Shaping a minibinder against a bacterial CAP domain

A histidine on one of the target's helices sits at the heart of this site, flanked by aromatic side chains and an exposed strand. The target is a CAP domain-containing protein from Alphaproteobacteria, possibly just one domain of it.

Target sequence: MTRFDEVGMRIGKFLRPYAVIWPALTAALVMPSAASAMLPREIQARLLAAHNVARTEVGVPAMHWDDRLATDAEQWARHLARINALVHWGAQGEPDNQEGENLWMGSRGYFPVEQMVGTWAAEKAAFRRARSWEDNFQSVGHYTQMVWRSSTRVGCAIASNAQNDFLVCRYSPQGNFFGQKPY

The starting binder has 71 residues: MPFVEIETRYNMNTEGMSPEEKERLLRELMERALRDAEERLESGDLRIIEKEVLFRVDGEVVVFKFEKEED

Computed backbone of the complex, before any changes:
Amino acid sequence: MTRFDEVGMRIGKFLRPYAVIWPALTAALVMPSAASAMLPREIQARLLAAHNVARTEVGVPAMHWDDRLATDAEQWARHLARINALVHWGAQGEPDNQEGENLWMGSRGYFPVEQMVGTWAAEKAAFRRARSWEDNFQSVGHYTQMVWRSSTRVGCAIASNAQNDFLVCRYSPQGNFFGQKPY
Amino acid sequence: MPFVEIETRYNMNTEGMSPEEKERLLRELMERALRDAEERLESGDLRIIEKEVLFRVDGEVVVFKFEKEED
Repeated sequence: MTRFDEVGMRIGKFLRPYAVIWPALTAALVMPSAASAMLPREIQARLLAAHNVARTEVGVPAMHWDDRLATDAEQWARHLARINALVHWGAQGEPDNQEGENLWMGSRGYFPVEQMVGTWAAEKAAFRRARSWEDNFQSVGHYTQMVWRSSTRVGCAIASNAQNDFLVCRYSPQGNFFGQKPY
Repeated sequence: MPFVEIETRYNMNTEGMSPEEKERLLRELMERALRDAEERLESGDLRIIEKEVLFRVDGEVVVFKFEKEED
């Protein structure tokens, strides 16, 4: 595990940054359950539609639902619900799956799926004001993944614990490439 | 008030960069992410205690993490 040398790195007022780097080598594979519990088709359709409304607004072709991405998302959403935190796939040494990933966590039972996806889509306003999406990538990056032209498939899942709901959406091909535009 | 938190992933192709250029780029990205996180803290938008920013860089996973300074 490699950390950045703090020499030469700007120290913030309130926060200390550091980096964890994982090699690209494949770790031991986790065998997913063959009979995973997927979201009801109505909820899948609503999640897909929320993405495709945003894509239609900017003239980007519709995404298609992908059950394999949804299965991957369900596996991760259950993990997030267990640990009660938002952590990306890969951040704890998971092997690179080359999937894009949007995460949402919020108070249990307060938000329909349209509002969950809506928090990502709302970044469109910041995206329209930016000279480049990369200049303000943390404020626009959920939206840019949703509308990334070359991302053609999406699959999502929701898991819950006593306190929170967790939404995971996976995208293929992955988007949010620095040096490229979403559309 | 209900709590909401969101995250996303980023990708970077550094093919053709020297190791020195790649390190410089990653340092710049870390500094930009830190600046953005502190601006959000100052505006009251988010709590950044366990916030992560994840990049996939030529097949490597690089995670920027932020911790509160001790008093």

Its first strand pairs with the target's strand at Leu103 and Met105 and passes over that histidine, His142. All structures and outcomes here are computed, so every statement about binding rests on a predicted interface score rather than a measurement. Each candidate makes one swap in the binder and is compared with the reference, the best design so far.

What does Lys51→Arg do in a binder loop? Result: predicted affinity holds steady. The lysine only grazes the target's Gln138, and the arginine finds no lasting partner, so this position seems to contribute little. The starting design remains the reference.

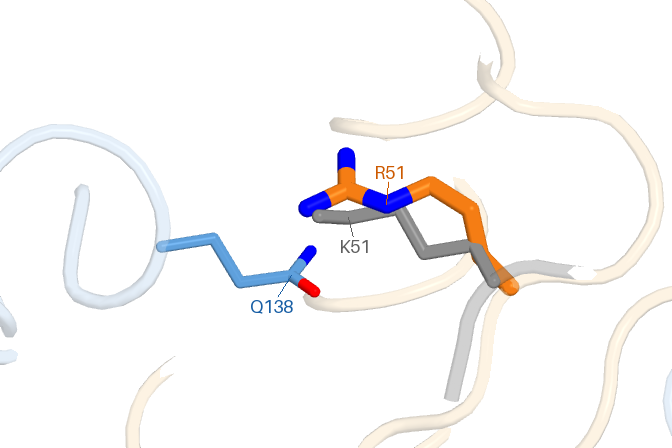
Lys51→Arg near Gln138, with the old side chain gray, the new one orange and target residues blue. Throughout, dashed lines are the polar contacts of just the one model drawn; only those that persist from model to model count as bonds in the text.

How does Phe55→Pro fare in the binder's fourth strand? Result: it is predicted to destabilize the complex and is dropped. Phenylalanine rests against the target's Phe137 and Phe178, whereas the proline variant cannot be placed with confidence. Proline lacks both the aromatic ring and a backbone NH, so packing or the strand itself may suffer.

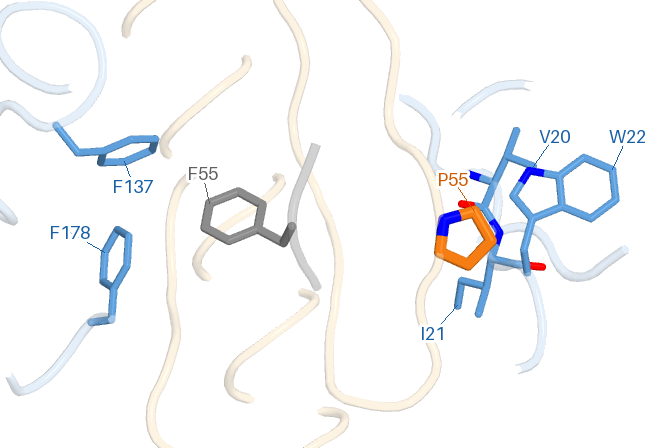
Phe55→Pro laid onto the earlier pose, with the target's Trp22, Phe137 and Phe178.

What follows from Ala33→Asn in the binder's helix? Result: expected affinity is about the same, and the reference stands. Alanine scarcely reaches the target's Phe137 and Gln138, while asparagine lies against both and hydrogen-bonds to Gln138. Added contacts do not guarantee a gain.

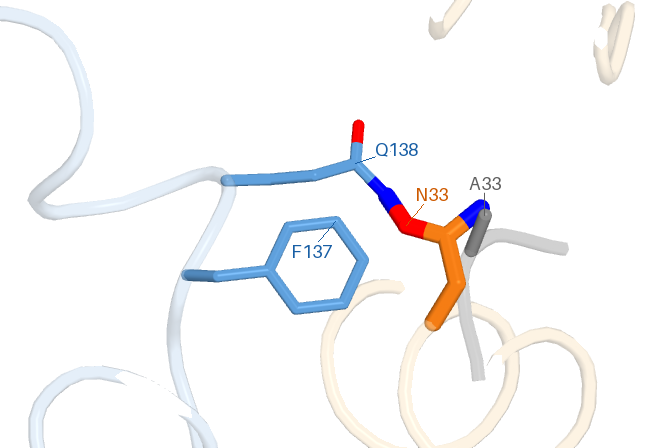
Ala33→Asn beside the target's Phe137 and Gln138.

And next door, Arg32→Ser? Result: the predicted score is essentially level, so arginine stays. Its hydrogen bond to the target's Glu134 backbone disappears, and serine only brushes Phe137 and Gln138. That bond appears dispensable in this design.

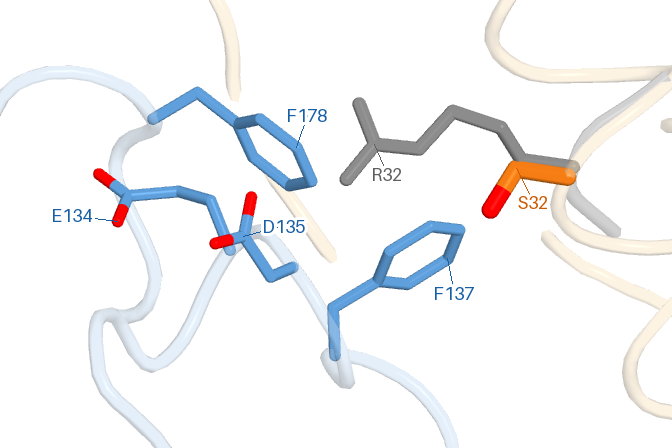
Arg32→Ser with the target's Glu134, Asp135, Phe137 and Phe178.

What about Asp36→Gln, further along the helix? Result: predicted affinity rises, and this candidate becomes the reference. Aspartate hardly meets the target. Glutamine settles against the target's Asn136, Phe137 and Gln138 and hydrogen-bonds to the backbone of Asp135 and Gln138. The likely reason is that a longer, neutral amide can reach backbone oxygens and donate to them, which a charged carboxylate cannot.

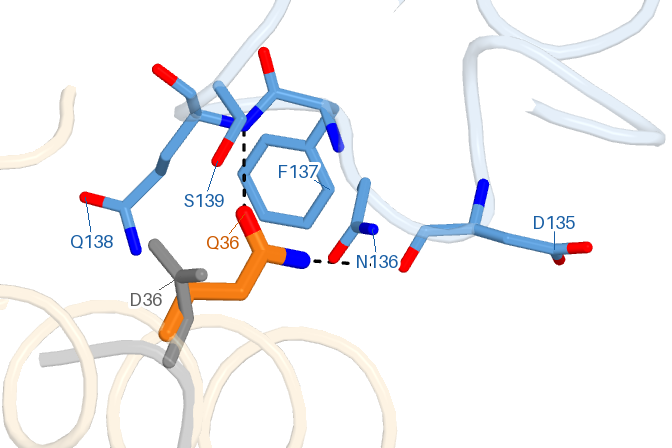
Asp36→Gln alongside the target stretch from Asp135 to Ser139.

Does Glu42→Asp matter, late in the same helix? Result: no real change in affinity is expected, and the swap is set aside. Glutamate leans on the target's Phe14, and the shorter aspartate keeps no steady contact, suggesting that this one counts for little.

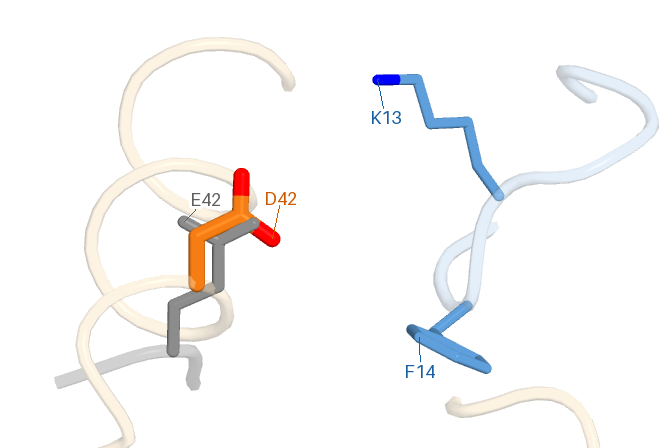
Glu42→Asp near the target's Lys13 and Phe14.

What happens with Leu54→Gly in the fourth strand? Result: the two designs are comparable by the predicted score, and leucine is retained. Glycine gives up leucine's packing against the target's His88 and Ala91, so that contact apparently carries little weight.

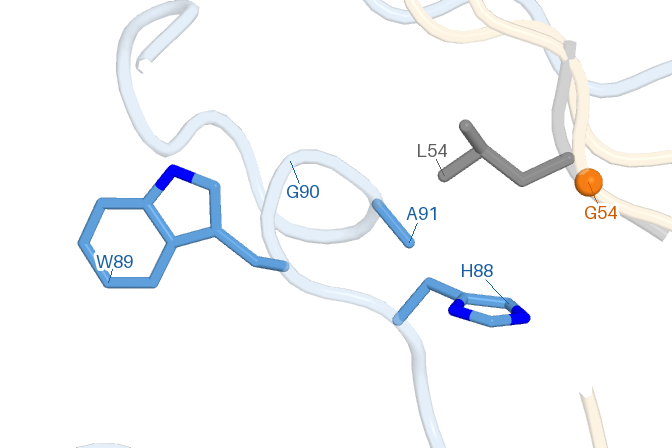
Leu54→Gly beside the target loop from His88 to Ala91.

Where does Phe64→His in the fifth strand lead? Result: predicted affinity falls sharply, and the candidate is discarded. Phenylalanine touches only the target's Ala19, yet with histidine no reliable arrangement of the complex emerges. So modest a contact hardly explains the loss; the more polar ring may disturb the binder's own core.

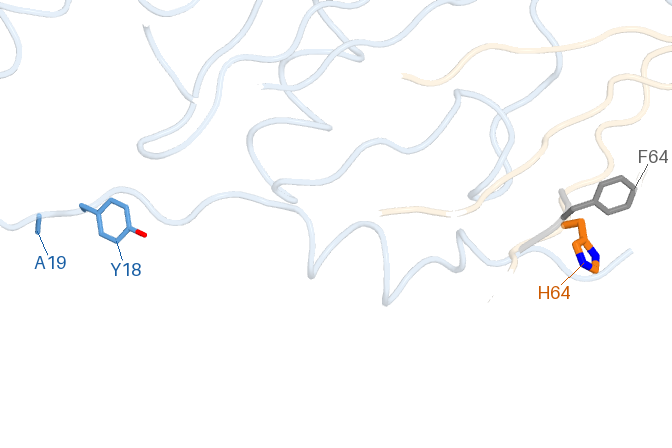
Phe64→His with the target's Tyr18 and Ala19.

What does Asn11→Arg bring to the second strand? Result: it is expected to enhance affinity greatly, and it joins Gln36 in the new reference. Arginine keeps asparagine's backbone pairing with the target's Asn176 and Phe178 and its contacts with Gln174 and Phe177. It loses a hydrogen bond to the Gly175 backbone but forms a salt bridge with Asp96. Reaching that acid without upsetting the pairing probably accounts for the gain.

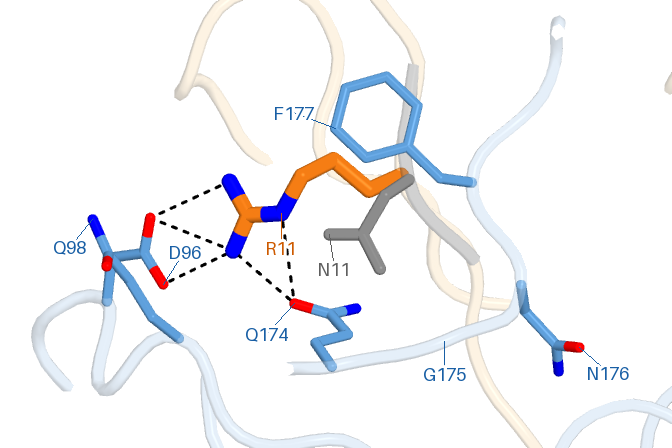
Asn11→Arg among the target's Asp96, Gln174, Asn176 and Phe177.

Back on the helix, how does Arg40→Ile compare? Result: it is far inferior by the predicted score and is rejected. In the reference, arginine forms a salt bridge with the target's Glu123 and hydrogen-bonds to the backbone of Gln138 and Ser139. Isoleucine just skims Ser139, and its hydrocarbon side chain can replace none of these polar bonds.

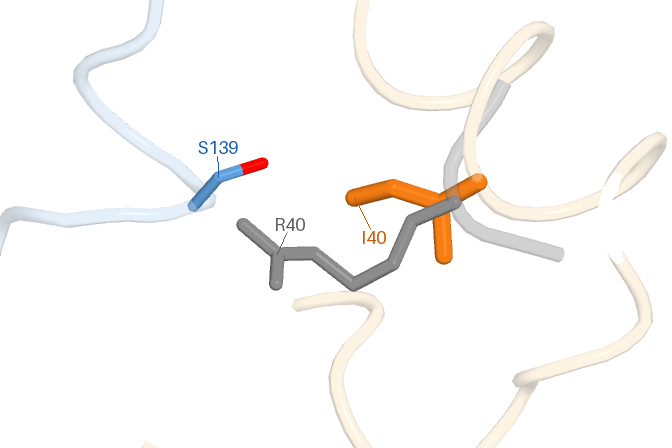
Arg40→Ile near the target's Ser139, with the old binder laid onto the new pose.

What of Arg9→Trp, in the loop after the first strand? Result: the swap is predicted to destabilize the complex severely, so arginine remains. Tryptophan still lies against the target's His88 and Glu101, but the salt bridge to Glu101 goes, along with hydrogen bonds to Asn97 and the Glu99 backbone. This polar network seems to outweigh any repulsion between Arg9 and the target's nearby Arg170.

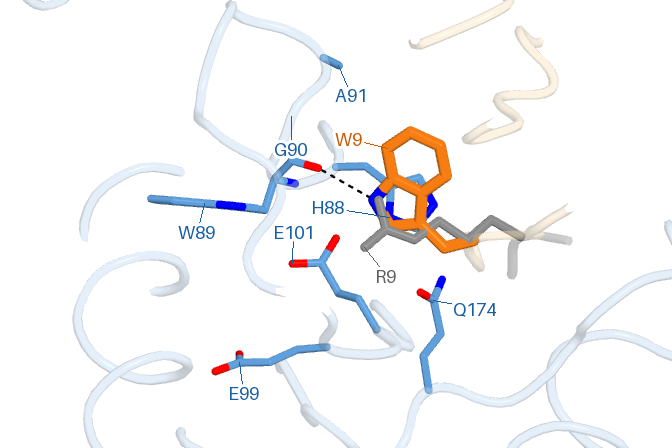
Arg9→Trp with the target's His88, Trp89, Glu99 and Glu101.

How is Ile6→Met received in the first strand? Result: predicted affinity drops steeply, and the reference is unchanged. Isoleucine nestles among the target's Trp104, Trp120 and His142. Methionine keeps the latter two but trades Trp104 for Thr119. Both are hydrophobic, so shape probably decides: branched isoleucine suits a strand and may fill this pocket more snugly.

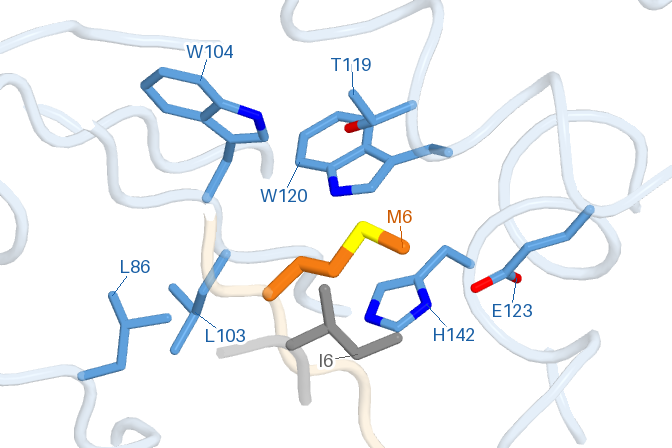
Ile6→Met among the target's Trp104, Thr119, Trp120 and His142, with the old binder laid onto the new pose.

What does Arg40→Asn do at the helix position visited earlier? Result: it is expected to reduce affinity greatly and is not kept. Asparagine holds no steady target contact, and the binder shifts position. Since it fares poorly just as isoleucine does, polarity alone seems insufficient; arginine's reach and charge are the likely requirements.

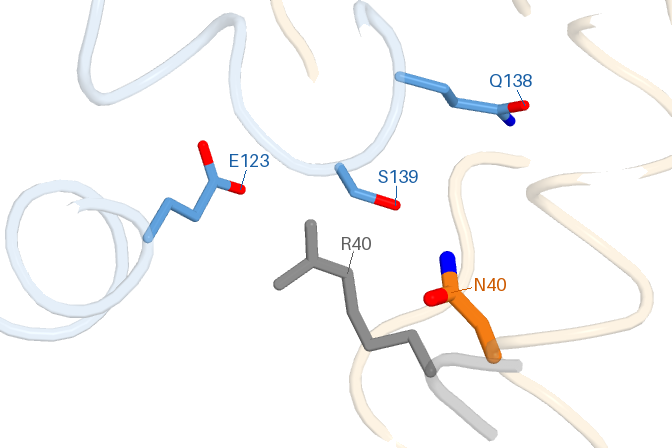
Arg40→Asn with the target's Glu123, Gln138 and Ser139.

How about Met12→Leu in the second strand? Result: this candidate is inferior by the predicted score, so methionine stays. Both side chains rest on the target's Phe178, and the contacts do not explain the difference.

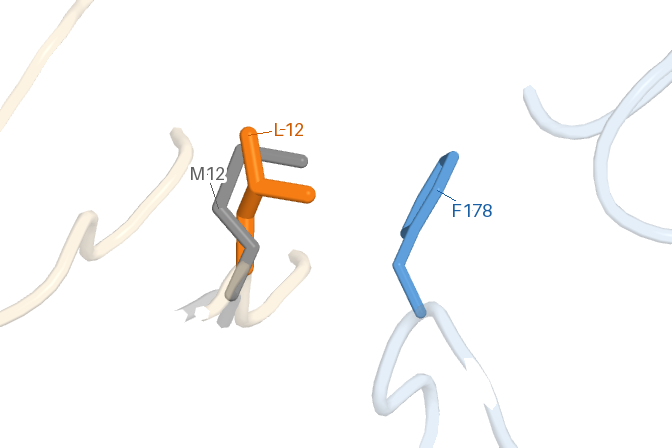
Met12→Leu at the target's Phe178, with the old binder laid onto the new pose.

What comes of Glu7→His in the first strand? Result: the swap is predicted to stabilize the complex and enters the reference. Histidine preserves glutamate's packing on the target's Leu86, His88 and Leu103, and its backbone bonds to Leu103 and His142. It adds a hydrogen bond to the Leu86 backbone, while the binder's Glu52 comes to rest on Val87. A ring that can donate a hydrogen bond plausibly suits this partly hydrophobic patch better than an acid.

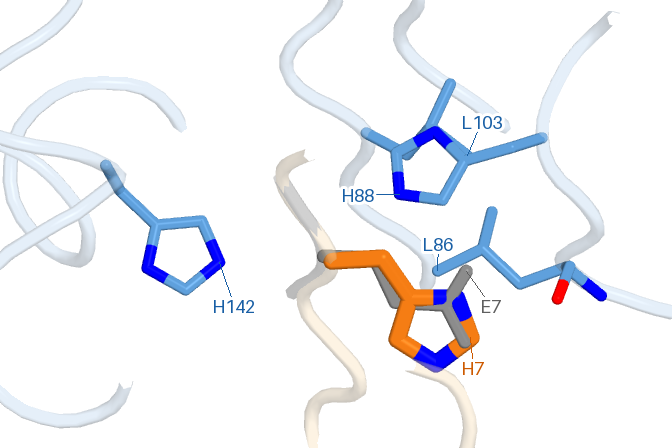
Glu7→His with the target's Leu86, His88, Leu103 and His142, the old binder laid onto the new pose.

The best design overall carries Glu7→His/Asn11→Arg/Asp36→Gln. It is far superior to the start by the predicted score, and its interface is modelled with confidence.

Final sequence: MPFVEIHTRYRMNTEGMSPEEKERLLRELMERALRQAEERLESGDLRIIEKEVLFRVDGEVVVFKFEKEED

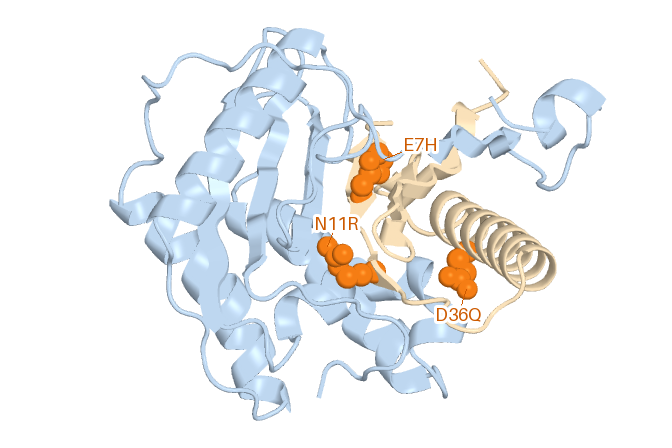
The whole final complex, with the target pale blue, the binder pale orange and the changed side chains as orange spheres.

What, then, does this target want? The predictions favor a binder whose residues 5 to 11 run along the site with their backbone hydrogen bonds intact. Within that stretch they favor branched Ile6 in the target's tryptophan-lined pocket, His7 by Leu86, and arginines at 9 and 11 facing Glu101 and Asp96. Thr8 and Tyr10 also make extensive contacts, though neither is tested. On the binder's helix, Gln36 supplies an amide for the target's backbone, and Arg40 a long positive side chain for Glu123. Met12, Phe55 and Phe64 are best preserved, while positions 32, 33, 42, 51 and 54 tolerate the swaps tried. The predictions argue against removing the charge at 9 or 40, putting proline at 55 or histidine at 64, and assuming that similar hydrophobic side chains are interchangeable at 6 or 12.